Redesigning an Antibody Fv Against a TonB-Dependent Receptor

Our target was a TonB-dependent receptor from Flavobacterium, possibly a single domain of it: MLKKTFATILFLLLCNTICAQESQKITLKEFIEQVKEKNESIKKADSVNVMINDLLTENHDEYKIDPKNISRMEILVIEPEKNTSGVKPSIIISTIIK

The parent sequence we began with was an antibody Fv, numbered sequentially along each chain: VH: QVQLQESGPGLVKPSETLSLTCTVSGFPIGKGYWSWIRQPPGKGLEWIGYIGPDGSTNFHSPLKSRVTISVDTSKNQFSLKLSSVTAADTAVYYCAKIQYAFKYGLLRPGALSYWGQGTLVTVSS VL: DIQMTQSPSSLSASVGDRVTITCRASENIDNELAWYQQKQGKAPKLLLYAADRLEDGVPSRFSGSGSGTDYTLTISSLQPEDFATYFCQHYYSSTYTFGQGTKLEIK

Predicted complex (target, then binder):
């Protein structure tokens, strides 16, 4: 009981720290546009594949991602002169929290 | 979050068929590549084969005539059958998930990213 | 088929040492090579892929290098938990062969 005020103050500090790390999610469609803006190799691509933790995603308008949860991202593009089959670019993502 | 677990008999008689099942959780089995690997006691690792999302298979050449790998999507499981076993087939058997690799613009089978715990199968009279 | 030869077969080192393990393929495998760690009684764990790419969650003291037929795994500062057997493995042309393994003992 004499330590109740101290424990309450410590709990509030831990809660504020945890709450400050709250995630913000955007759709994959929005995320792809951000990646295209920064990456000339795919800027003009009509569509791209997005693979997250080795799973090819669908419904980019509905699927949501938190960019801060990305631990690794690769952009894979076939050189135009070698792309006889029209293979679209791929964005390969690994997340921190799976 | 992806987890694999082997199950099946630990003892198989010579000339019979070794049969194992791998139960997968945390990944839809129809979207991945899945492999079997074995390790004789005190020895190195030997790849057996894999099955891909389109049902295509590839096997270690010396074992190819005796190996079947199949998928049951309703149970999220894949299996190994190795026929006509001998004492040389005694080993710890692992199932594993193959990750995709990117090479020259193509997605292909890559490294073995998740492994089951392994199960010992002894071939003995 | 492509053979993979590791050296040394075994070695002993002290905590803090820099350790290198080599892997030689019988033909060019075009960086399609992985490294695994196996602790006694456990399944192998993927450390690196594509010769030099670190798997998520693997400590940065592990690194890989090489090309063509010759590849190296390096542990920059050996830790007690690194006692294990290490395997290289190619996945060239969608086929798979492991090296024979290197047993690392920590003094």
């Amino acid at each position: 009981m004499l330590k109740k005020t101290f424990a309450t103050i410590l709990f509030l500090l831990l809660c504020n720290t945890i709450c400050a790390q709250e995630s913000q999610k955007i759709t994959l469609k929005e995320f792809i546009e951000q990646v295209k803006e920064k990456n000339e190799s795919i800027k003009k691509a009509d569509s791209v594949n997005v693979m997250i933790n080795d799973l090819l995603t669908e419904n980019h308008d509905e699927y949501k991602i938190d960019p801060k949860n990305i631990s690794r991202m690769e952009i894979l593009v076939i050189e135009p002169e070698k792309n006889t089959s029209g293979v679209k670019p791929s964005i390969i993502i690994s997340t921190i929290i799976k | 979050q992806v987890q694999l677990q082997e199950s099946g008999p630990g003892l198989v008689k010579p000339s019979e068929t070794l049969s194992l099942t791998c139960t997968v959780s945390g990944f839809p089995i129809g979207k991945g590549y899945w492999s079997w690997i074995r390790q004789p006691p005190g020895k190195g690792l030997e790849w057996i084969g894999y099955i891909g999302p389109d049902g295509s298979t590839n096997f270690h050449s010396p074992l190819k005539s005796r190996v079947t790998i199949s998928v049951d999507t309703s149970k999220n499981q894949f299996s190994l059958k190795l026929s006509s076993v001998t004492a040389a087939d005694t080993a710890v058997y692992y199932c594993a998930k193959i990750q995709y690799a990117f090479k020259y613009g193509l997605l292909r089978p890559g490294a073995l990213s998740y492994w089951g715990q392994g199960t010992l199968v002894t071939v003995s009279s | 088929d492509i053979q993979m030869t590791q050296s040394p077969s075994s070695l002993s080192a002290s905590v803090g040492d820099r350790v290198t393990i080599t892997c030689r393929a019988s033909e060019n495998i075009d960086n399609e090579l992985a490294w695994y760690q196996q602790k006694q009684g456990k399944a192998p764990k993927l450390l690196l892929y594509a010769a030099d790419r670190l798997e998520d969650g693997v400590p940065s003291r592990f690194s890989g290098s090489g090309s063509g037929t010759d590849y190296t795994l390096t542990i920059s500062s050996l830790q007690p938990e690194d006692f294990a057997t290490y395997f290289c493995q190619h996945y060239y042309s969608s086929t798979y062969t492991f090296g024979q393994g290197t047993k690392l003992e920590i003094k």

Every structure and every effect I report was computed, with a model's judgment of the interface behind each verdict, and nothing was measured.

1. The first candidate carried one replacement in CDR-H3, heavy-chain L106->V. Relative to the parent sequence, it was predicted to bind about the same. Heavy-chain L106 had no steady contact with the target, and neither did the valine. Trading one nonpolar side chain for a slightly smaller one probably mattered little where nothing was being touched. The parent sequence stayed as it was.

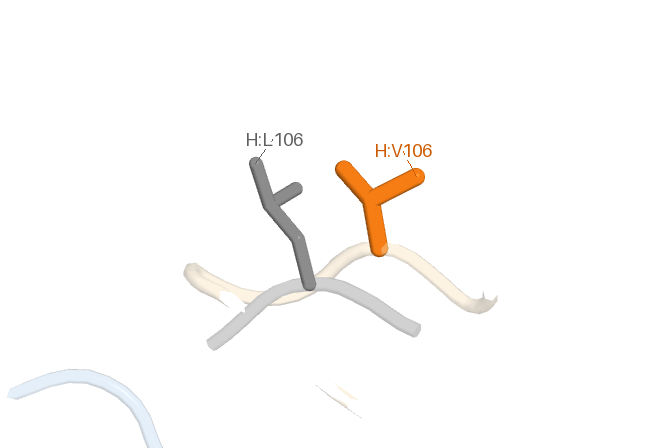
Heavy-chain L106->V, with the old side chain in gray and the new one in orange; target residues would be blue, but none is close enough to be drawn. Only one of the repeated predictions is pictured each time, with dashes for its possible hydrogen bonds; only those that persist from model to model count as bonds in the text.

2. Next came heavy-chain Q99->M, also in CDR-H3. Here's my read on Q99->M: probably no real difference in affinity. The glutamine only grazed target D54, a loop residue, and the methionine did the same. With so little contact on either side of the swap, losing the polar amide probably cost nothing. The parent sequence was kept.

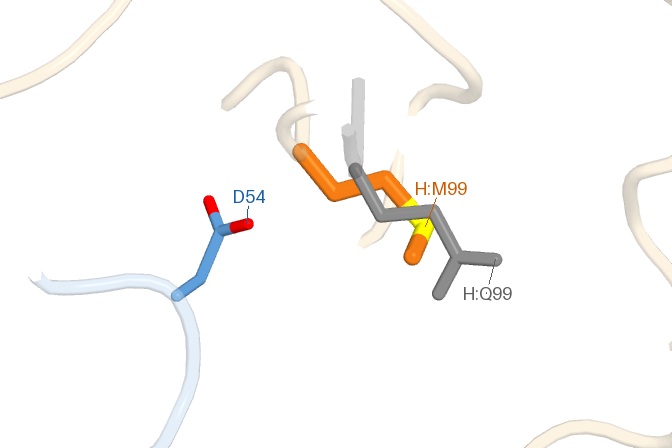
Heavy-chain Q99->M beside target D54.

3. This candidate combined three heavy-chain replacements: K31->F in CDR-H1, with I98->T and F102->W in CDR-H3. Against the target, the triple variant was predicted to perform far worse than the parent sequence. K31 had rested on target L55 and paired its positive charge with target E58; I98 had only brushed D54; F102 had packed on L76. For the variant, the model could not settle on a way of binding, so there were no new contacts to read. Phenylalanine cannot replace lysine's charge, which may have hurt, but the three changes were never separated. The parent sequence stood.

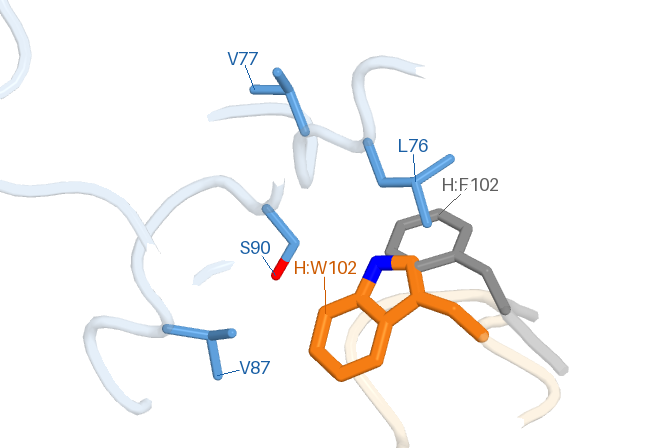
Heavy-chain F102->W laid onto the earlier design's pose, near target L76, V77, V87 and S90.

4. It was through heavy-chain P28->K, in CDR-H1, that the binder was modified next, and its predicted affinity for the target fell sharply. P28 had packed against target L55. With lysine there, no trustworthy pose emerged. Lysine is larger than proline as well as charged, and either property may have suited the place beside a nonpolar leucine poorly. We went back to the parent sequence.

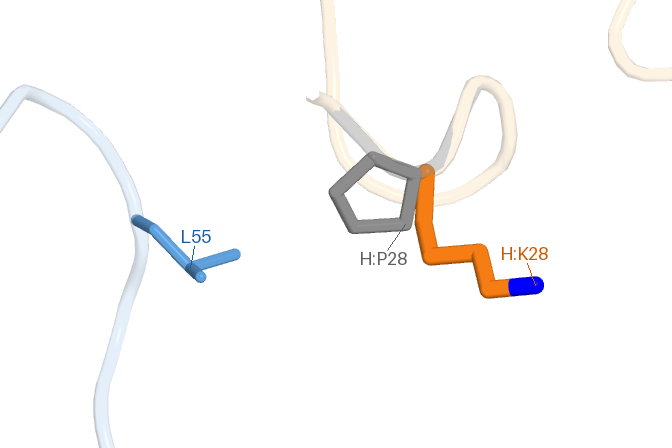
Heavy-chain P28->K laid onto the earlier design's pose, beside target L55.

5. Back in CDR-H3, the replacement was heavy-chain F102->Y. Relative to the parent sequence, this candidate was predicted to bind about the same. The phenylalanine had packed on target L76, a strand residue, and the tyrosine packed there too. Tyrosine keeps the aromatic ring and adds a hydroxyl, and the ring probably did the same job in both. The parent sequence was unchanged.

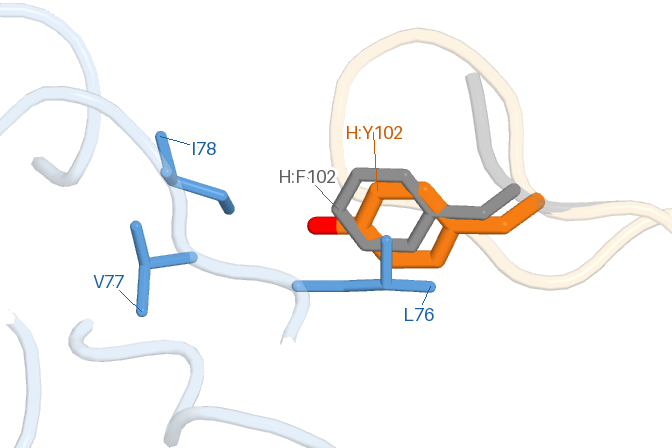
Heavy-chain F102->Y near target L76, V77 and I78.

6. Here's my read on heavy-chain L107->W, again in CDR-H3: probably no real difference in affinity. L107 had packed on target M51. The much larger tryptophan kept that contact and spread onto S90 and I92 on the target's strands. More surface was covered, yet the prediction gave no credit for it, and the contacts don't tell us why. The parent sequence remained in place.

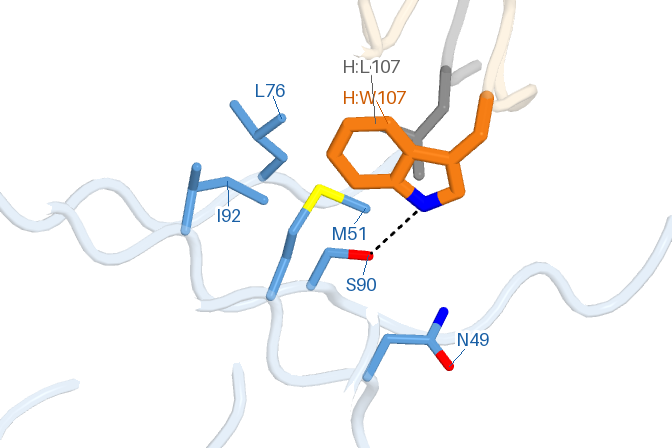
Heavy-chain L107->W near target N49, M51, L76, S90 and I92.

7. The same position was then taken the other way, with heavy-chain L107->V. Against the target, the valine variant was expected to perform far worse than the parent sequence. The leucine's packing on M51 could no longer be placed, because the model found no pose it trusted. Valine is nonpolar too, but shorter, so it may not have reached M51 as well. Leucine was retained.

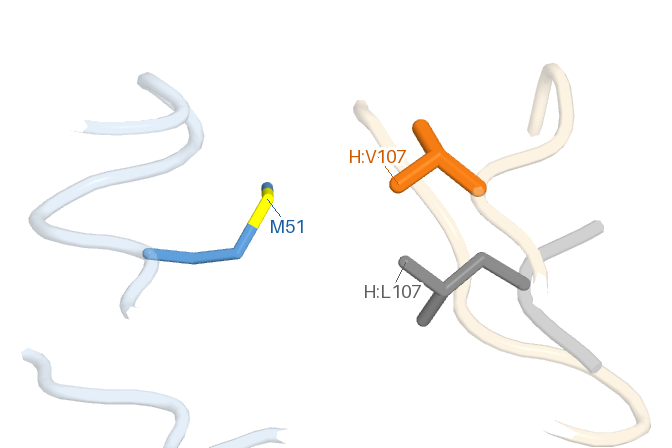
Heavy-chain L107->V beside target M51.

8. It was through heavy-chain F27->L, in CDR-H1, that the next candidate was modified, and its predicted affinity for the target dropped by a wide margin. F27 had packed on D54 and L55 in a target loop. With leucine, the model was no longer sure how the two partners met. Leucine is nonpolar but smaller and without an aromatic ring, so the loop probably lost some of the surface it had been resting on. The parent sequence kept its phenylalanine.

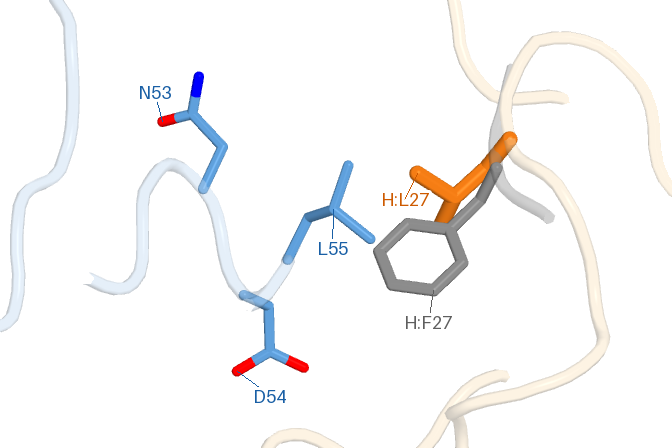
Heavy-chain F27->L laid onto the earlier design's pose, near target N53, D54 and L55.

9. Three heavy-chain replacements came together here: F27->L, Q99->E and L107->K. Relative to the parent sequence, this candidate was predicted to bind far worse. Once again there was no dependable pose. The contacts at stake were F27 on target D54 and L55, the light touch of Q99 on D54, and L107 on M51. F27->L had already been predicted to do great harm alone, so it may account for much of this. The glutamate would also have put a negative charge near D54, but its share can't be isolated. The parent sequence held.

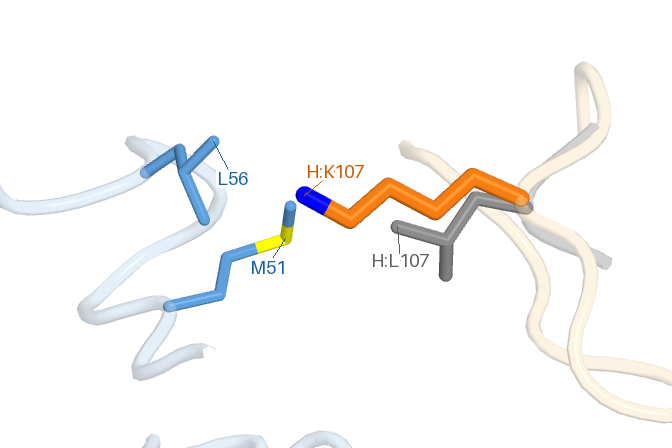
Heavy-chain L107->K laid onto the earlier design's pose, near target M51 and L56.

10. Here's my read on heavy-chain P28->Y: probably a large loss in affinity. The proline had packed on target L55, and with tyrosine no reliable pose was found. Tyrosine is uncharged and aromatic, so charge alone can't explain the trouble at this position. What tyrosine and lysine share is being bigger than proline, and that size may have been the problem. The parent sequence kept P28.

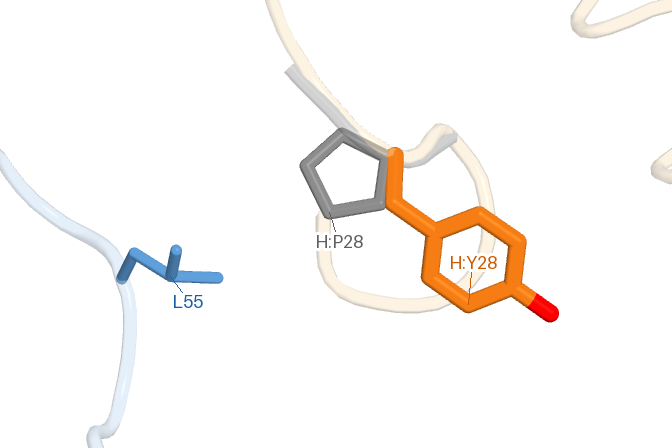
Heavy-chain P28->Y laid onto the earlier design's pose, beside target L55.

11. This candidate joined heavy-chain Q99->M and Y100->N, both in CDR-H3, with light-chain R53->K in CDR-L2. Against the target, it was predicted to perform far better than the parent sequence. N100 kept the tyrosine's packing on M51 and D54 and its backbone hydrogen bond to D54, and its side chain added a hydrogen bond to the backbone of D54. On the light chain, R53 had paired with target E74 while sitting close to the like-charged R72; K53 kept the pairing. Elsewhere, the backbone of heavy-chain G105 gained a hydrogen bond to N49, while F102 let go of L76. Q99->M had looked neutral alone, so the benefit probably came from the other two or from the combination. All three replacements were carried forward, making this the new parent sequence.

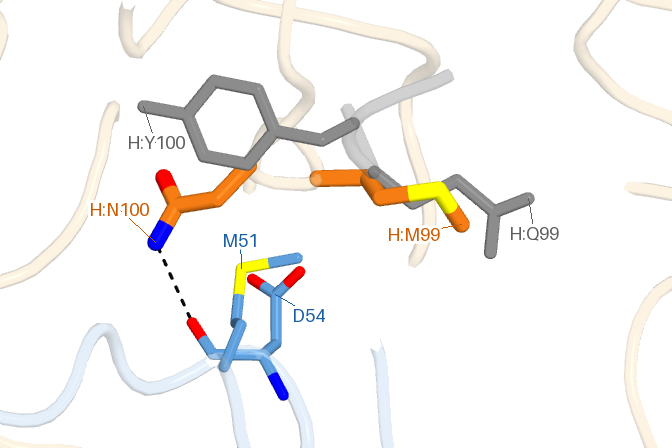
Heavy-chain Q99->M and Y100->N near target M51 and D54.

12. It was through heavy-chain F102->N that the new parent sequence was modified, and its predicted affinity for the target rose. In this background F102 had packed broadly, on N49, M51, L56, S90 and I92. The asparagine only brushed L76, and the whole pose shifted. Heavy-chain L106 now packed on N49, M51 and S90, while K31's salt bridge with E58, Y104's packing on I78 and G105's hydrogen bond to N49 were lost. My inference is that nonpolar L106 took over ground the phenylalanine had occupied. N102 was carried forward, giving us another new parent sequence.

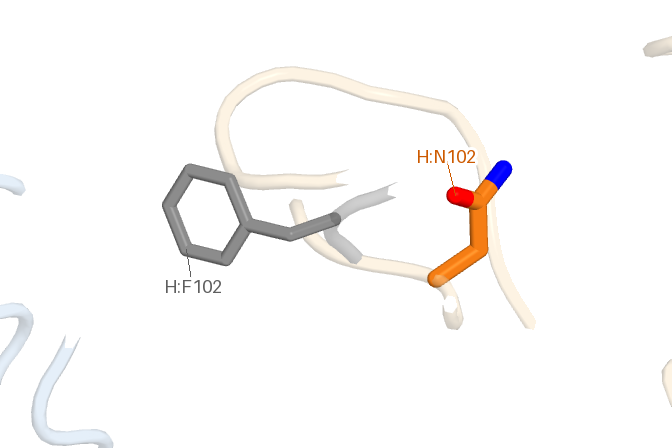
Heavy-chain F102->N, with the old binder laid onto the new pose; no target residue is close enough to be drawn.

13. The next replacement, also in CDR-H3, was heavy-chain Y104->W. Relative to the parent sequence, this candidate was predicted to bind worse. Y104 had merely grazed target I78, whereas the tryptophan packed on K82. K31 regained its salt bridge with E58, and N102 packed on I92, but light-chain Y49 lost its hydrogen bond to E74. That loss may have counted, though the contacts as a whole don't clearly explain the decline. The parent sequence stayed.

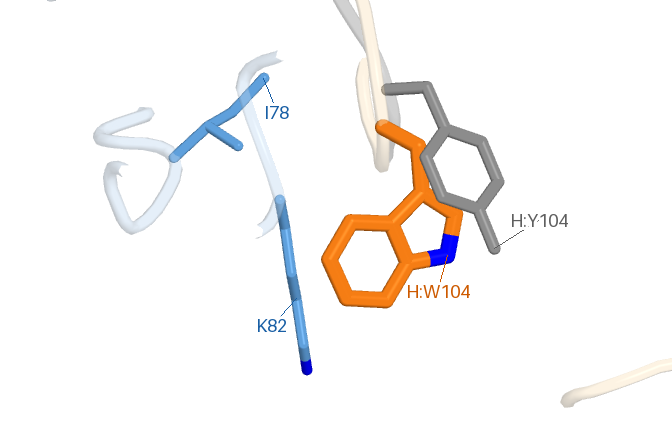
Heavy-chain Y104->W near target I78 and K82.

14. Here's my read on heavy-chain K103->Y: probably a loss in affinity. K103 had made only slight contact with L76 and I78, and the tyrosine made none that lasted. The pose shifted around it. N102 gained a hydrogen bond and packing at E74, and N100 exchanged its hydrogen bond to D54's backbone for another to D54. Meanwhile L106 gave up its packing on N49 and M51, and that lost nonpolar contact with M51 may be why the prediction slipped. K103 was kept.

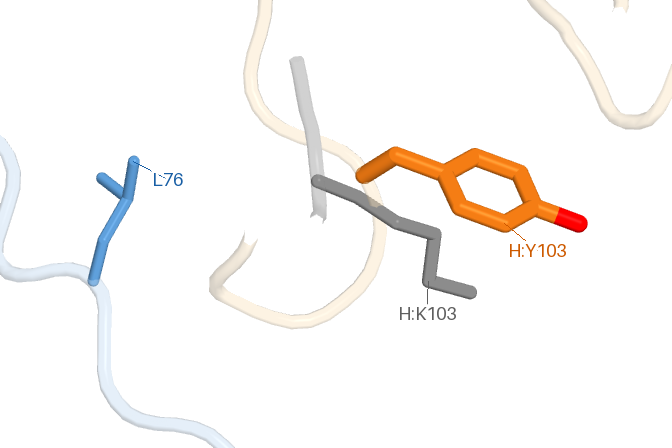
Heavy-chain K103->Y beside target L76.

15. Then L106 itself was changed, to tyrosine. Against the target, the heavy-chain L106->Y variant was predicted to perform worse than the parent sequence. The leucine had packed on N49, M51, S90 and I92; the tyrosine packed on L56 instead. N100 also lost its packing on M51, although light-chain D56 gained a salt bridge with K98. The bulkier, more polar side chain probably did not fit the leucine's place on the strands. L106 was retained.

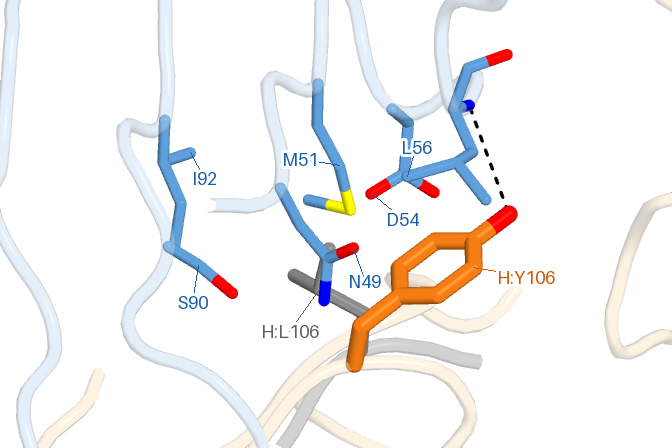
Heavy-chain L106->Y near target N49, M51, D54, L56, S90 and I92.

16. It was through heavy-chain F27->N, light-chain Y49->R and light-chain K53->F, all at once, that the binder was modified here, and its predicted affinity for the target fell steeply. N27 still packed on L55 but no longer on D54, and heavy-chain K31 lost its packing on L55. On the light chain, R49 formed a salt bridge with E74 in place of the tyrosine's hydrogen bond, while F53 packed on R72 and E74 but gave up the lysine's salt bridge. E74 therefore still had a positive partner, so the weakened nonpolar contact at L55 may have mattered more. The three effects can't be separated. The parent sequence stood.

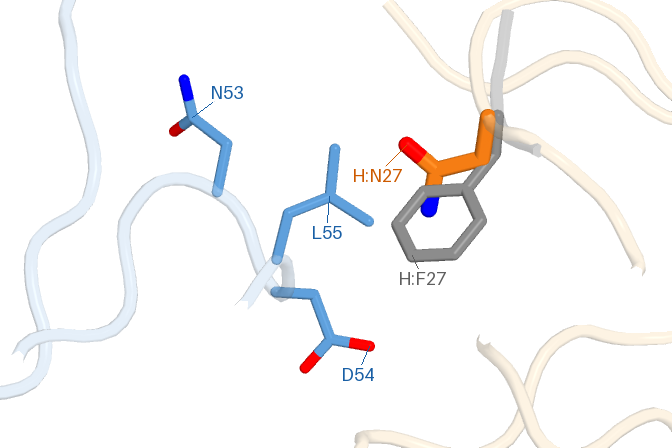
Heavy-chain F27->N near target N53, D54 and L55.

17. This candidate paired heavy-chain L106->W with two light-chain replacements in CDR-L2, E55->Q and D56->G. Relative to the parent sequence, it was predicted to bind far worse. W106 packed on M51 and L56 but left N49, S90 and I92, and N100 lost its packing on M51. E55 had barely met R72, and Q55 had no steady contact. D56 had held a salt bridge with R72 and a hydrogen bond to S71, and glycine, with no side chain to offer, could make neither. That is a plausible large cost, but not one isolated from the tryptophan. The parent sequence was unchanged.

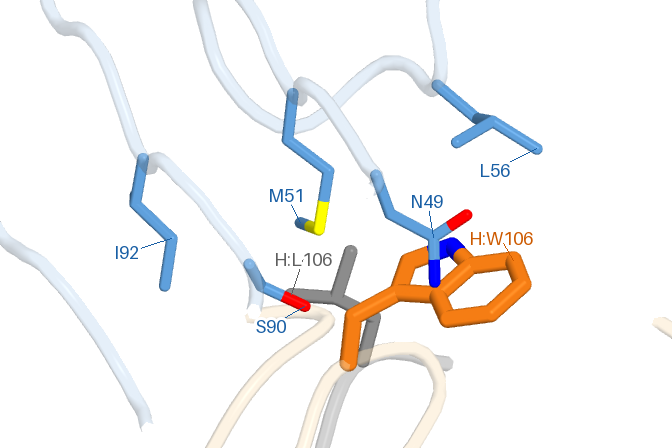
Heavy-chain L106->W near target N49, M51, L56, S90 and I92.

The best design overall was therefore candidate 12, which carried heavy-chain Q99->M, Y100->N and F102->N with light-chain R53->K. It was predicted to bind far better than the starting antibody, with moderate confidence in its modelled interface: VH: QVQLQESGPGLVKPSETLSLTCTVSGFPIGKGYWSWIRQPPGKGLEWIGYIGPDGSTNFHSPLKSRVTISVDTSKNQFSLKLSSVTAADTAVYYCAKIMNANKYGLLRPGALSYWGQGTLVTVSS VL: DIQMTQSPSSLSASVGDRVTITCRASENIDNELAWYQQKQGKAPKLLLYAADKLEDGVPSRFSGSGSGTDYTLTISSLQPEDFATYFCQHYYSSTYTFGQGTKLEIK

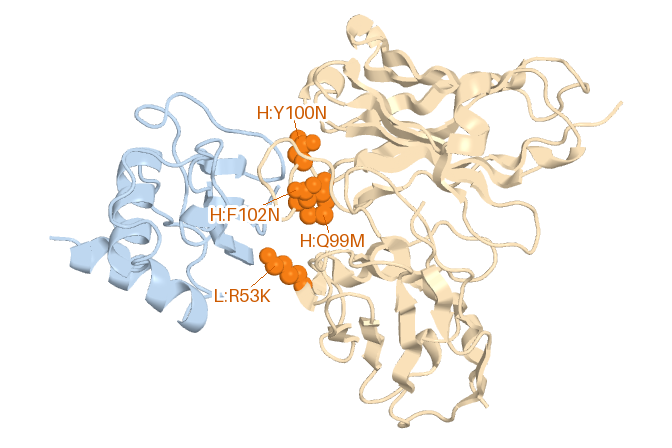
The whole final complex, with the target in pale blue, the binder in pale orange, and the side chains that differ from the start as orange spheres.

So what did this target seem to want? At the D54 and L55 loop, the predictions favored an aromatic phenylalanine at heavy-chain 27 and a compact proline at 28. Leucine at 27 was predicted to be costly, as were the larger lysine and tyrosine at 28. Beside them, K97 offered D54 a positive partner in both the starting and final interfaces, though it was never tested. Asparagine at 100 looked well suited to D54, but it arrived with other changes.

Over the strands around M51, S90 and I92, the predictions favored a nonpolar leucine at 106 once asparagine occupied 102. Tyrosine at 106 was predicted to be worse, and tryptophan there was tried only alongside other changes. At 107, leucine or tryptophan served equally in the original background, while the shorter valine did not. Position 99 tolerated methionine, and 103 and 104 were better left as lysine and tyrosine.

On the light chain, the charges on the target seem to call for their opposites: a positive residue at 53 for E74, and D56 for R72. Both readings rest on contacts and combined changes, so hold them loosely. Above all, the predictions advise against trimming F27, enlarging P28, or assuming that more contact means tighter binding.